# Changing a minibinder against an Acinetobacter XRE family regulator

The starting design was a helical minibinder of 90 residues, modelled with its first helix lying against an XRE family transcriptional regulator from Acinetobacter.

Target sequence: MDYKDKFFPLDAENFIKDLSLLIKFYRLEKNMRQVDLAEAVEVSLSTIKRIENADTSVETGALLKTIWYLGILDQLSQALPKIKKNDVKHKRVRVGVVKDEDF

Starting design: GEEEEAAVRFLLALLGLYVDMFERAARRGYPEFRLTPETIARFRAMFRFAERELERFRRRAGGARREEYSEALRELRRLRRRFEEAVRRQ

Co-folded model of the target and the binder:
């Protein structure tokens, strides 16, 4: 069975529900009300309520600021594989000169 | 390949965050974090998938890469034991 068929797309609805639980959990662990979180990440209270209710219509920027503020993004980014120096050298050269028409 | 390995490593990180959350939420008495039968089934499937893939990667690997996969498998199995205990305690 192909990875893409099992993970990709990850069921977006379940992923958002799972993420909304993490957001609510870390907010509670910081002893923050939803209004406190909204103020800290500079979004409306309504936006935080939608995020914690797994609303898929929330702007990506608001969601990213929220998981960044709560430390969730840091924990996930630390799990990413490290890029070898030689591999990065080749990819960096291509990224620096590759144009959209090359695709 | 690299994409498959990256996907499994990311899944392991997510599983770690979730197990930590469920254990801590249970101690705090947060009822809204109670695991549903549907969520339990989904997490069990993710543990089985990650284990199958890590075992596959390990069988094909040699040297230091094989030991990296063995370590990841031990971590995954530890996380699964913690998850199952959280399920029993809720």
């Amino acid at each position: 069975m192909d990875y893409k068929d099992k993970f990709f797309p990850l069921d977006a609805e379940n992923f958002i529900k799972d993420l909304s639980l993490l957001i609510k959990f870390y907010r509670l662990e910081k002893n923050m009300r939803q209004v406190d979180l909204a103020e800290a990440v500079e979004v409306s209270l309504s936006t935080i309520k939608r995020i914690e209710n797994a609303d898929t219509s929330v702007e990506t920027g608001a969601l990213l600021k929220t998981i960044w503020y709560l430390g969730i993004l840091d924990q996930l980014s630390q799990a990413l594989p490290k890029i070898k120096k030689n591999d990065v050298k080749h990819k960096r050269v291509r990224v620096g000169v590759v144009k959209d028409e090359d695709f | 390949g690299e994409e498959e390995e990256a996907a499994v490593r990311f899944l392991l990180a997510l599983l770690g965050l979730y197990v930590d959350m469920f254990e801590r939420a249970a101690r705090r008495g947060y009822p809204e974090f109670r695991l549903t039968p549907e969520t339990i089934a989904r997490f069990r499937a993710m543990f089985r998938f990650a284990e199958r893939e890590l075992e596959r990667f390990r069988r094909r690997a040699g040297g230091a890469r094989r030991e990296e996969y063995s370590e990841a498998l031990r971590e995954l199995r530890r996380l699964r034991r913690r998850f199952e205990e959280a399920v029993r305690r809720q």

Along binder helix 1, Phe10, Leu14, Leu17, Tyr18 and Met21 covered a largely hydrophobic surface that included target Phe15, Leu21, Leu22, Phe25 and Leu76. Binder Arg24 and Arg28 formed salt bridges with target Glu29, and the following loop and helix 2 added contacts. Below, residues belong to the binder unless assigned to the target.

All structures and outcomes here came from computation, with nothing measured in an assay. Each step was compared with the incumbent, the best design up to that point.

## Step 1: Met21Ser

Met21Ser sent predicted binding down, and the starting design stayed. Methionine had lain against target Leu21, Leu22 and Phe25, whereas serine reached only that phenylalanine. A short polar side chain probably left the hydrophobic patch poorly covered.

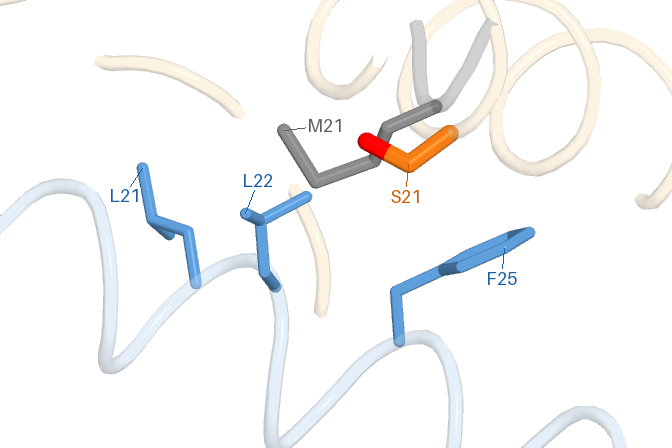
Met21Ser, with the old side chain in gray, the new one in orange, and target Leu21, Leu22 and Phe25 in blue. These views use one predicted model apiece and draw its polar contacts as dashes; the text goes by what most predictions agree on, which may be fewer bonds.

## Step 2: Leu11Trp

Changed by Leu11Trp, the binder was expected to bind about as strongly, and leucine was retained. Leu11 in helix 1 had touched target Phe7, while tryptophan found no stable partner, suggesting that this contact mattered little here.

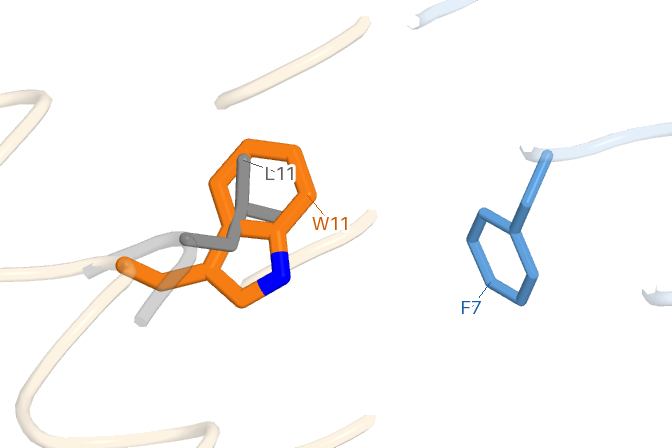
Leu11Trp beside target Phe7.

## Step 3: Tyr18Lys/Met21Leu

With Tyr18Lys/Met21Leu installed, the design was predicted to be a roughly equivalent binder and was not adopted. Lysine gave up tyrosine's contact with target Leu22 and its hydrogen bond to the target Leu19 backbone, but formed a salt bridge with target Asp18. Leucine kept methionine's partners, so position 21 seemed to accept another sizeable hydrophobic residue.

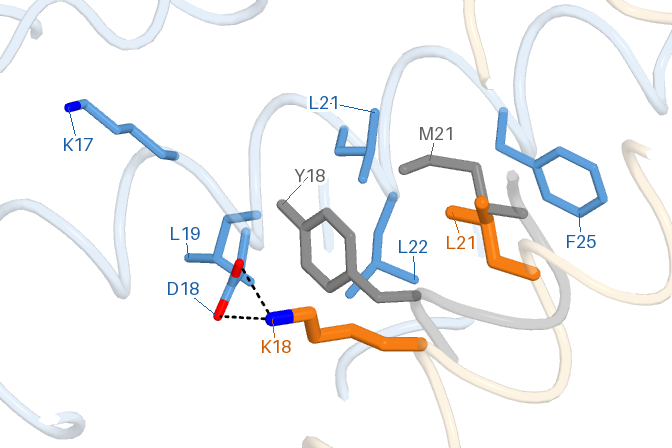
Tyr18Lys/Met21Leu among target Asp18, Leu19, Leu21, Leu22 and Phe25.

## Step 4: Glu5Gln/Arg28Ser

The computed effect of Glu5Gln/Arg28Ser on affinity was detrimental. Position 5 had no consistent contact before or after, while serine at 28 lost the salt bridge to target Glu29. Ala25 and Tyr30 also came away from target Phe25. Losing the arginine was the likelier cause, though it was not tested alone.

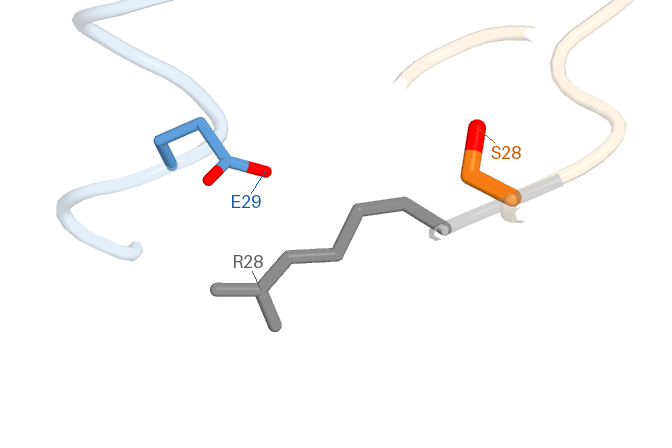
Arg28Ser near target Glu29.

## Step 5: Leu14Phe

With Leu14Phe, the modelled association seemed to improve, and this design became the incumbent. In the middle of helix 1, phenylalanine kept leucine's contacts with target Phe15 and Leu76 and also reached target Leu10, Asp18 and Leu22. The larger ring probably filled this mostly hydrophobic space better. Nearby, Arg9, Phe10 and Ala13 gained contacts with target Ala79, Phe15 and Leu76, respectively.

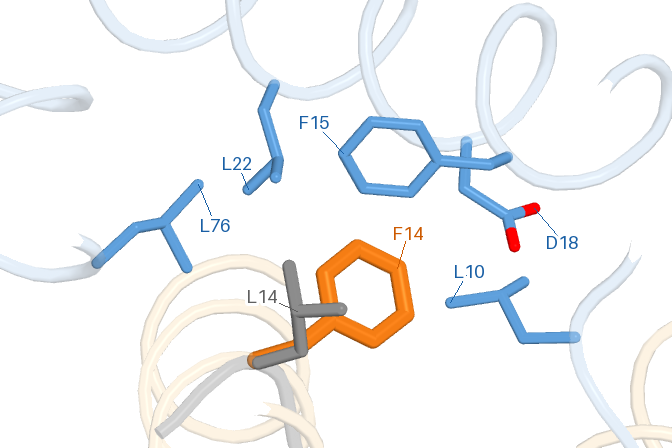
Leu14Phe among target Leu10, Phe15, Asp18, Leu22 and Leu76.

## Step 6: Phe10Tyr/Leu11Phe

Carrying Phe10Tyr/Leu11Phe, the binder formed a far weaker predicted interaction than the incumbent, and its pose shifted. Position 10 moved from target Phe15 and Leu76 to target Phe8 and Leu80, and position 11 exchanged target Pro9 for target Phe7. A poorly accommodated hydroxyl could explain the shift, but the changes were not separated.

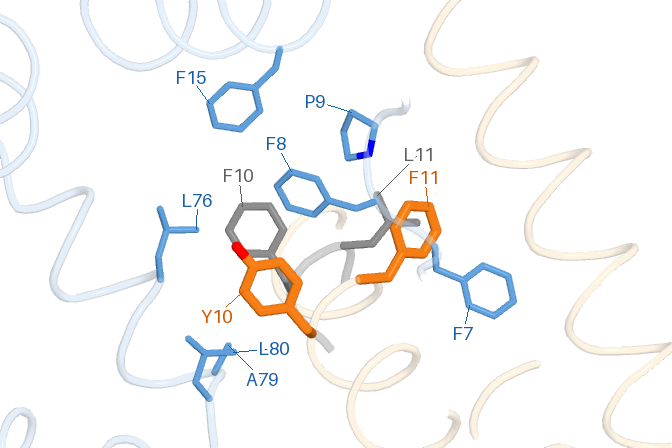
Phe10Tyr/Leu11Phe with target Phe7, Phe8, Pro9, Phe15, Leu76 and Leu80.

## Step 7: Glu68Ala

Glu68Ala left predicted binding essentially flat and was not kept. Neither side chain at this helix 3 position engaged the target. Phe14 lost contact with target Leu22 at no evident cost.

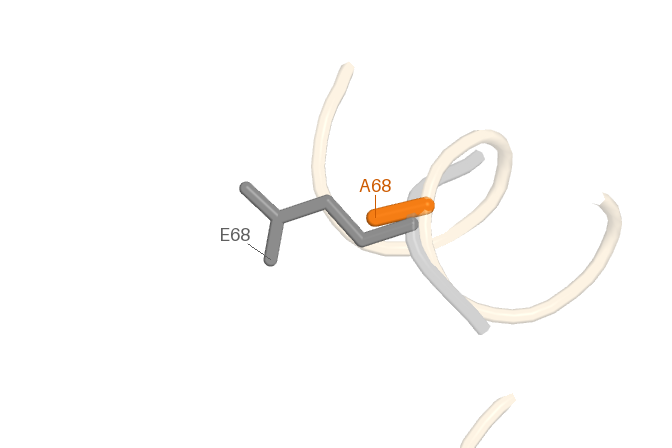
Glu68Ala, with no target residue near enough to draw.

## Step 8: Phe14Gly/Arg42Glu

After Phe14Gly/Arg42Glu, the binder was expected to bind far less strongly, and it could not be placed reliably on the target. Glycine removed the central ring and tends to destabilize helices. In helix 2, glutamate replaced an arginine that had touched target Asn14 and paired with target Asp18, inviting charge repulsion. Either change could have been responsible.

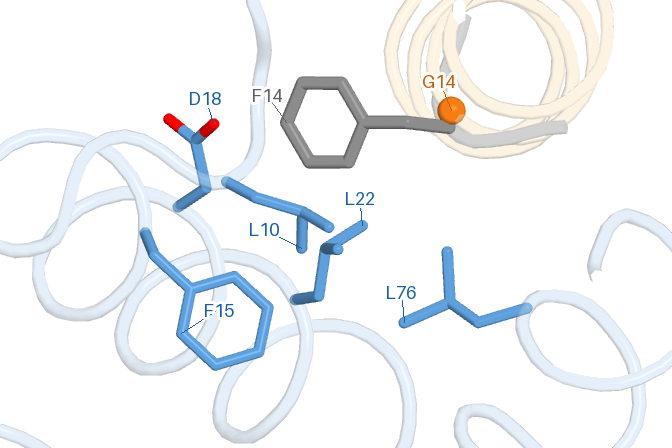
Phe14Gly with target Leu10, Phe15, Asp18, Leu22 and Leu76.

## Step 9: Phe14Leu/Arg28Ala

Phe14Leu/Arg28Ala gave what was predicted to be an inferior binder. Leucine fell short of target Asp18 and Leu22, and alanine could not pair with target Glu29. Both losses were consistent with steps 4 and 5, although their shares remained unknown.

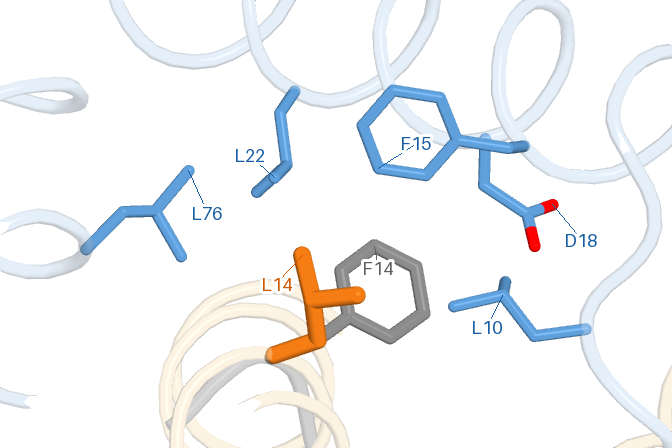
Phe14Leu amid target Leu10, Phe15, Asp18, Leu22 and Leu76.

## Step 10: Leu11Glu/Arg28Val

Leu11Glu/Arg28Val was detrimental to computed affinity. In the incumbent, Leu11 rested on target Phe8 and Pro9, but glutamate only grazed the proline. Valine lost the salt bridge to target Glu29. A charge beside nonpolar residues and the missing ion pair may both have contributed.

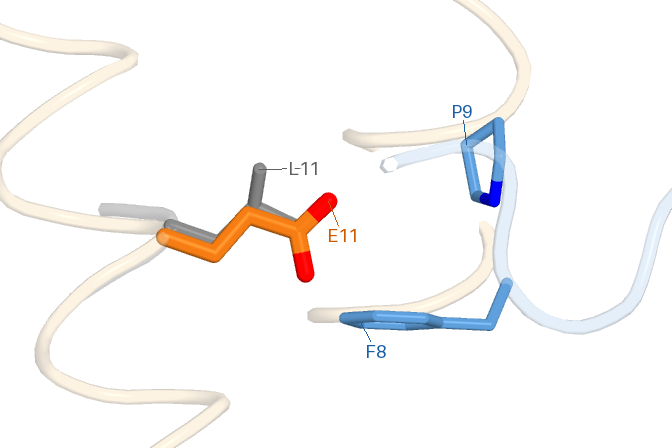
Leu11Glu beside target Phe8 and Pro9.

## Step 11: Leu11Asn

With Leu11Asn, the modelled association seemed to deteriorate. Asparagine still met target Phe8 and Pro9, although Phe14 lost target Leu10 and Tyr18 lost target Leu22. Since tryptophan had been tolerated in the starting design, the difficulty may have been asparagine's polarity or its low helix propensity.

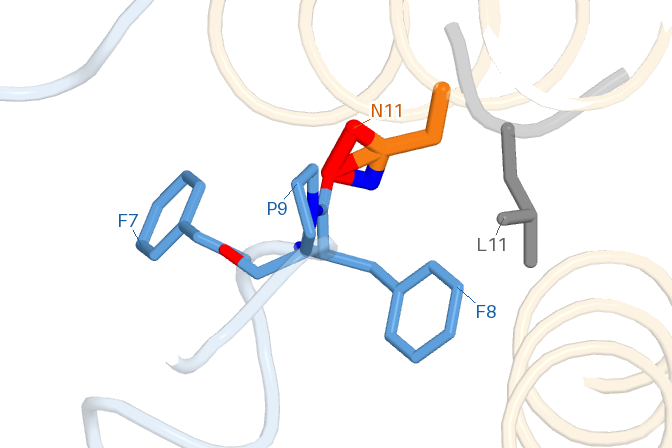
Leu11Asn near target Phe7, Phe8 and Pro9.

## Step 12: Arg24Asn

Carrying Arg24Asn, the binder roughly matched the incumbent in predicted binding, and arginine stayed. Asparagine remained against target Phe25 but lost the salt bridge to target Glu29. That glutamate still had Arg28 and gained a hydrogen bond from Tyr30, which may have compensated.

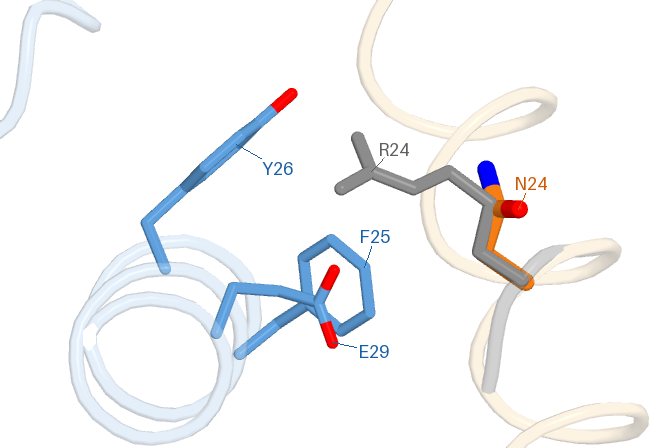
Arg24Asn with target Phe25, Tyr26 and Glu29.

## Step 13: Glu4Ile/Val8Tyr

Glu4Ile/Val8Tyr brought predicted binding down. Early in helix 1, Glu4 had rested against target Tyr3 and Val8 had brushed it. Neither replacement held a contact, and Leu11, Ala13 and Phe14 also lost some packing, suggesting a disturbance that spread along the helix.

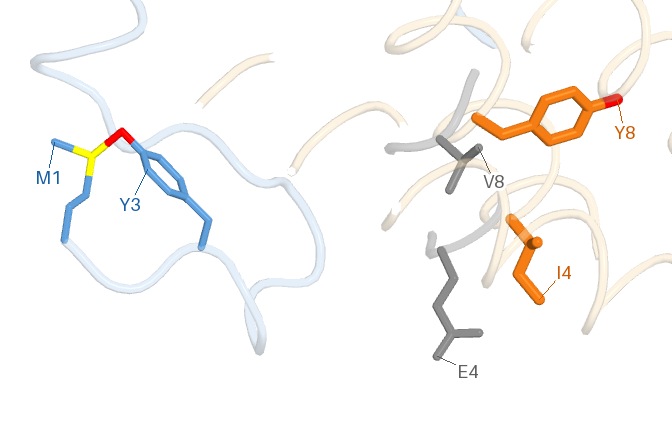
Glu4Ile/Val8Tyr near target Met1 and Tyr3.

## Step 14: Glu4Tyr/Phe49Ser

Changed by Glu4Tyr/Phe49Ser, the binder was expected to bind less strongly. Position 4 switched from target Tyr3 to target Phe7. In helix 2, serine lost all of Phe49's packing against target Tyr3, Phe7, Phe8 and Pro9. Uncovering this aromatic cluster was a plausible cause, though not an isolated one.

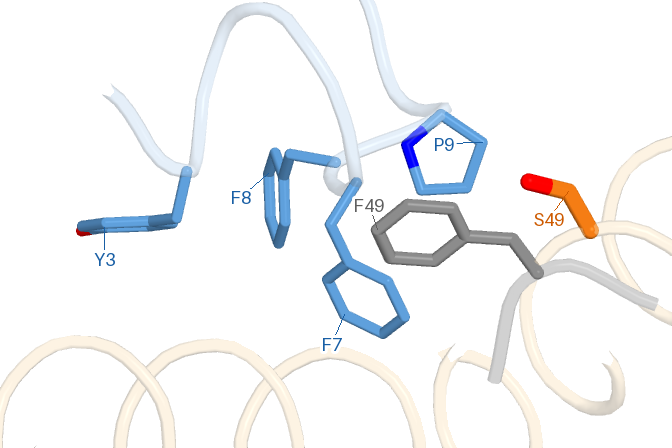
Phe49Ser with target Tyr3, Phe7, Phe8 and Pro9.

## Step 15: Phe14Arg/Glu53Leu

With Phe14Arg/Glu53Leu installed, the design was predicted to be a far inferior binder. Of the ring's partners, arginine kept only target Phe15, and its charge probably suited the mostly nonpolar site poorly. Leucine in helix 2 also gave up Glu53's hydrogen bond and packing with target Tyr3, which may have added to the loss.

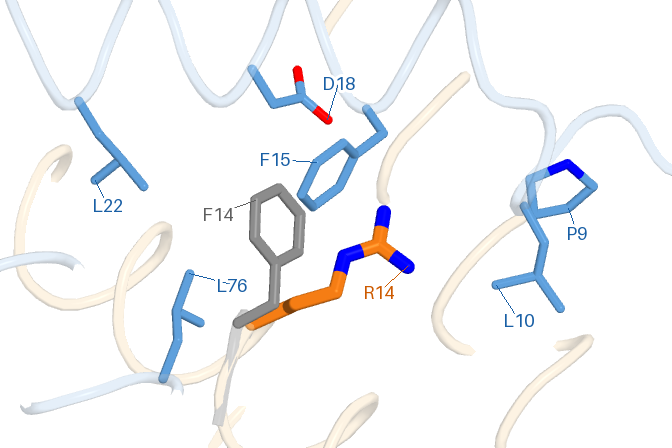
Phe14Arg among target Leu10, Phe15, Asp18, Leu22 and Leu76.

## Step 16: Met21Ser/Tyr30Trp

The computed effect of Met21Ser/Tyr30Trp on affinity was strongly detrimental. Serine again lost target Leu21 and Leu22. In the loop, tryptophan kept target Phe25 and added target Leu28 and Glu29. The contacts did not clearly explain why the drop was larger than in step 1.

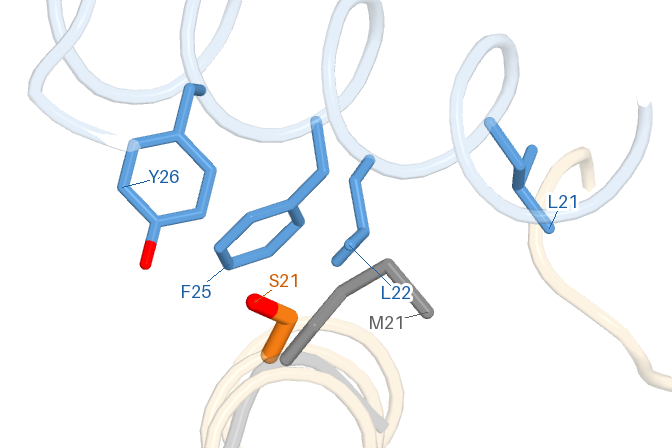
Met21Ser beside target Leu21, Leu22, Phe25 and Tyr26.

## Step 17: Tyr18Leu/Tyr30Trp

With Tyr18Leu/Tyr30Trp, the modelled association seemed to improve, and both changes joined Phe14 in the incumbent. Leucine preserved the contacts with target Asp18 and Leu22, while tryptophan again spread from target Phe25 onto target Leu28 and Glu29. Phe22 gained target Leu21, and Met46 gained target Leu10. Broader loop coverage and a closer fit around the smaller leucine may both have helped, but neither was tested alone.

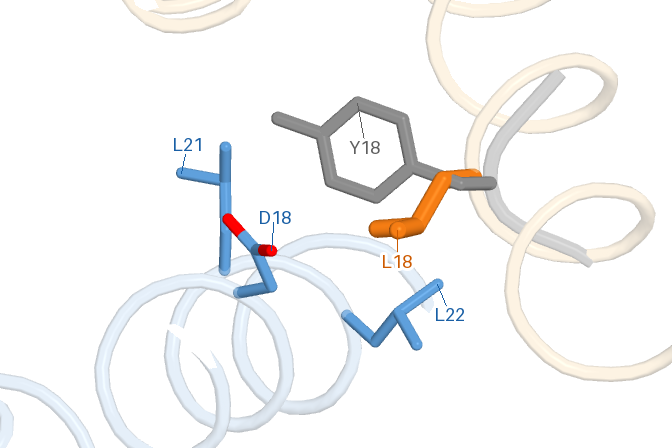
Tyr18Leu with target Asp18, Leu21 and Leu22.

## Step 18: Arg9Ile

Carrying Arg9Ile, the binder formed a predicted interaction about equal to the incumbent's, and the change was not kept. Arginine in helix 1 had lain against target Ala79, whereas isoleucine only skimmed target Leu80 and Ile83. Glu53's hydrogen bond to target Tyr3 also disappeared, so neither interaction appeared essential.

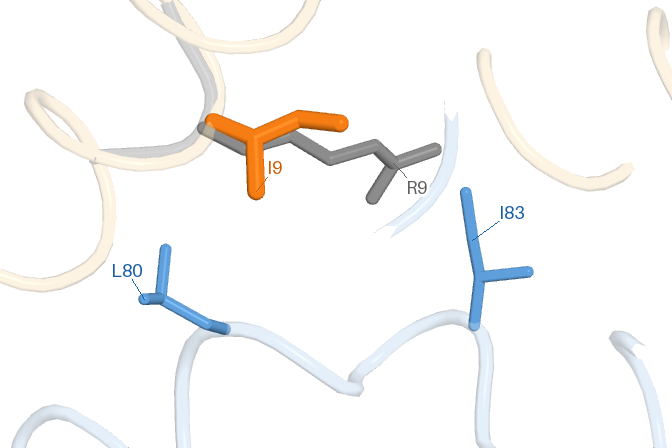
Arg9Ile near target Leu80 and Ile83, with the old binder laid onto the new pose.

## The final design

The best design came from step 17 and carried Leu14Phe/Tyr18Leu/Tyr30Trp. It was predicted to bind far better than the start, with a confidently modelled interface.

Final sequence: GEEEEAAVRFLLAFLGLLVDMFERAARRGWPEFRLTPETIARFRAMFRFAERELERFRRRAGGARREEYSEALRELRRLRRRFEEAVRRQ

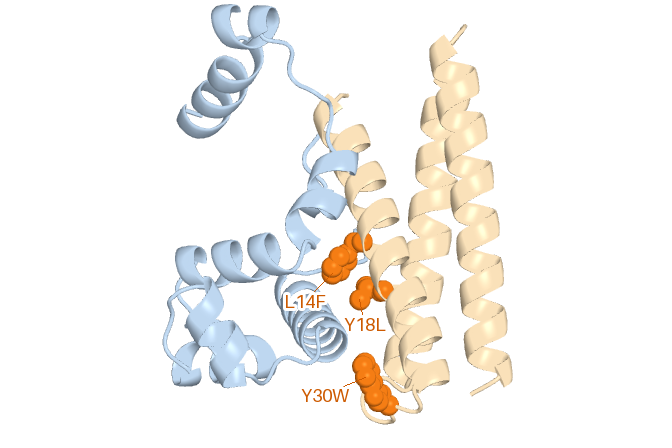
The final complex, with the target in pale blue, the binder in pale orange and the Leu14Phe/Tyr18Leu/Tyr30Trp side chains as orange spheres.

## What the target wants from a binder

The predictions favored a hydrophobic face on helix 1, centred on Phe14 against target Leu10, Phe15, Leu22 and Leu76 and flanked by Phe10 and Leu17. Position 11 appeared to prefer a nonpolar residue, and position 21 a sizeable one, methionine or perhaps leucine, over target Leu21, Leu22 and Phe25. Leu18 and Trp30 were favored as a pair.

Around this core, the better designs kept Arg28 opposite target Glu29, Arg42 opposite target Asp18, and Phe49 on the target's N-terminal aromatic cluster, although that evidence came from paired changes. Positions 9, 24 and 68 tolerated the replacements tried.

The predictions disfavored serine at 21 and asparagine at 11. Paired changes also cautioned against glycine or arginine at 14, glutamate at 11 or 42, Phe10Tyr/Leu11Phe and Glu4Ile/Val8Tyr.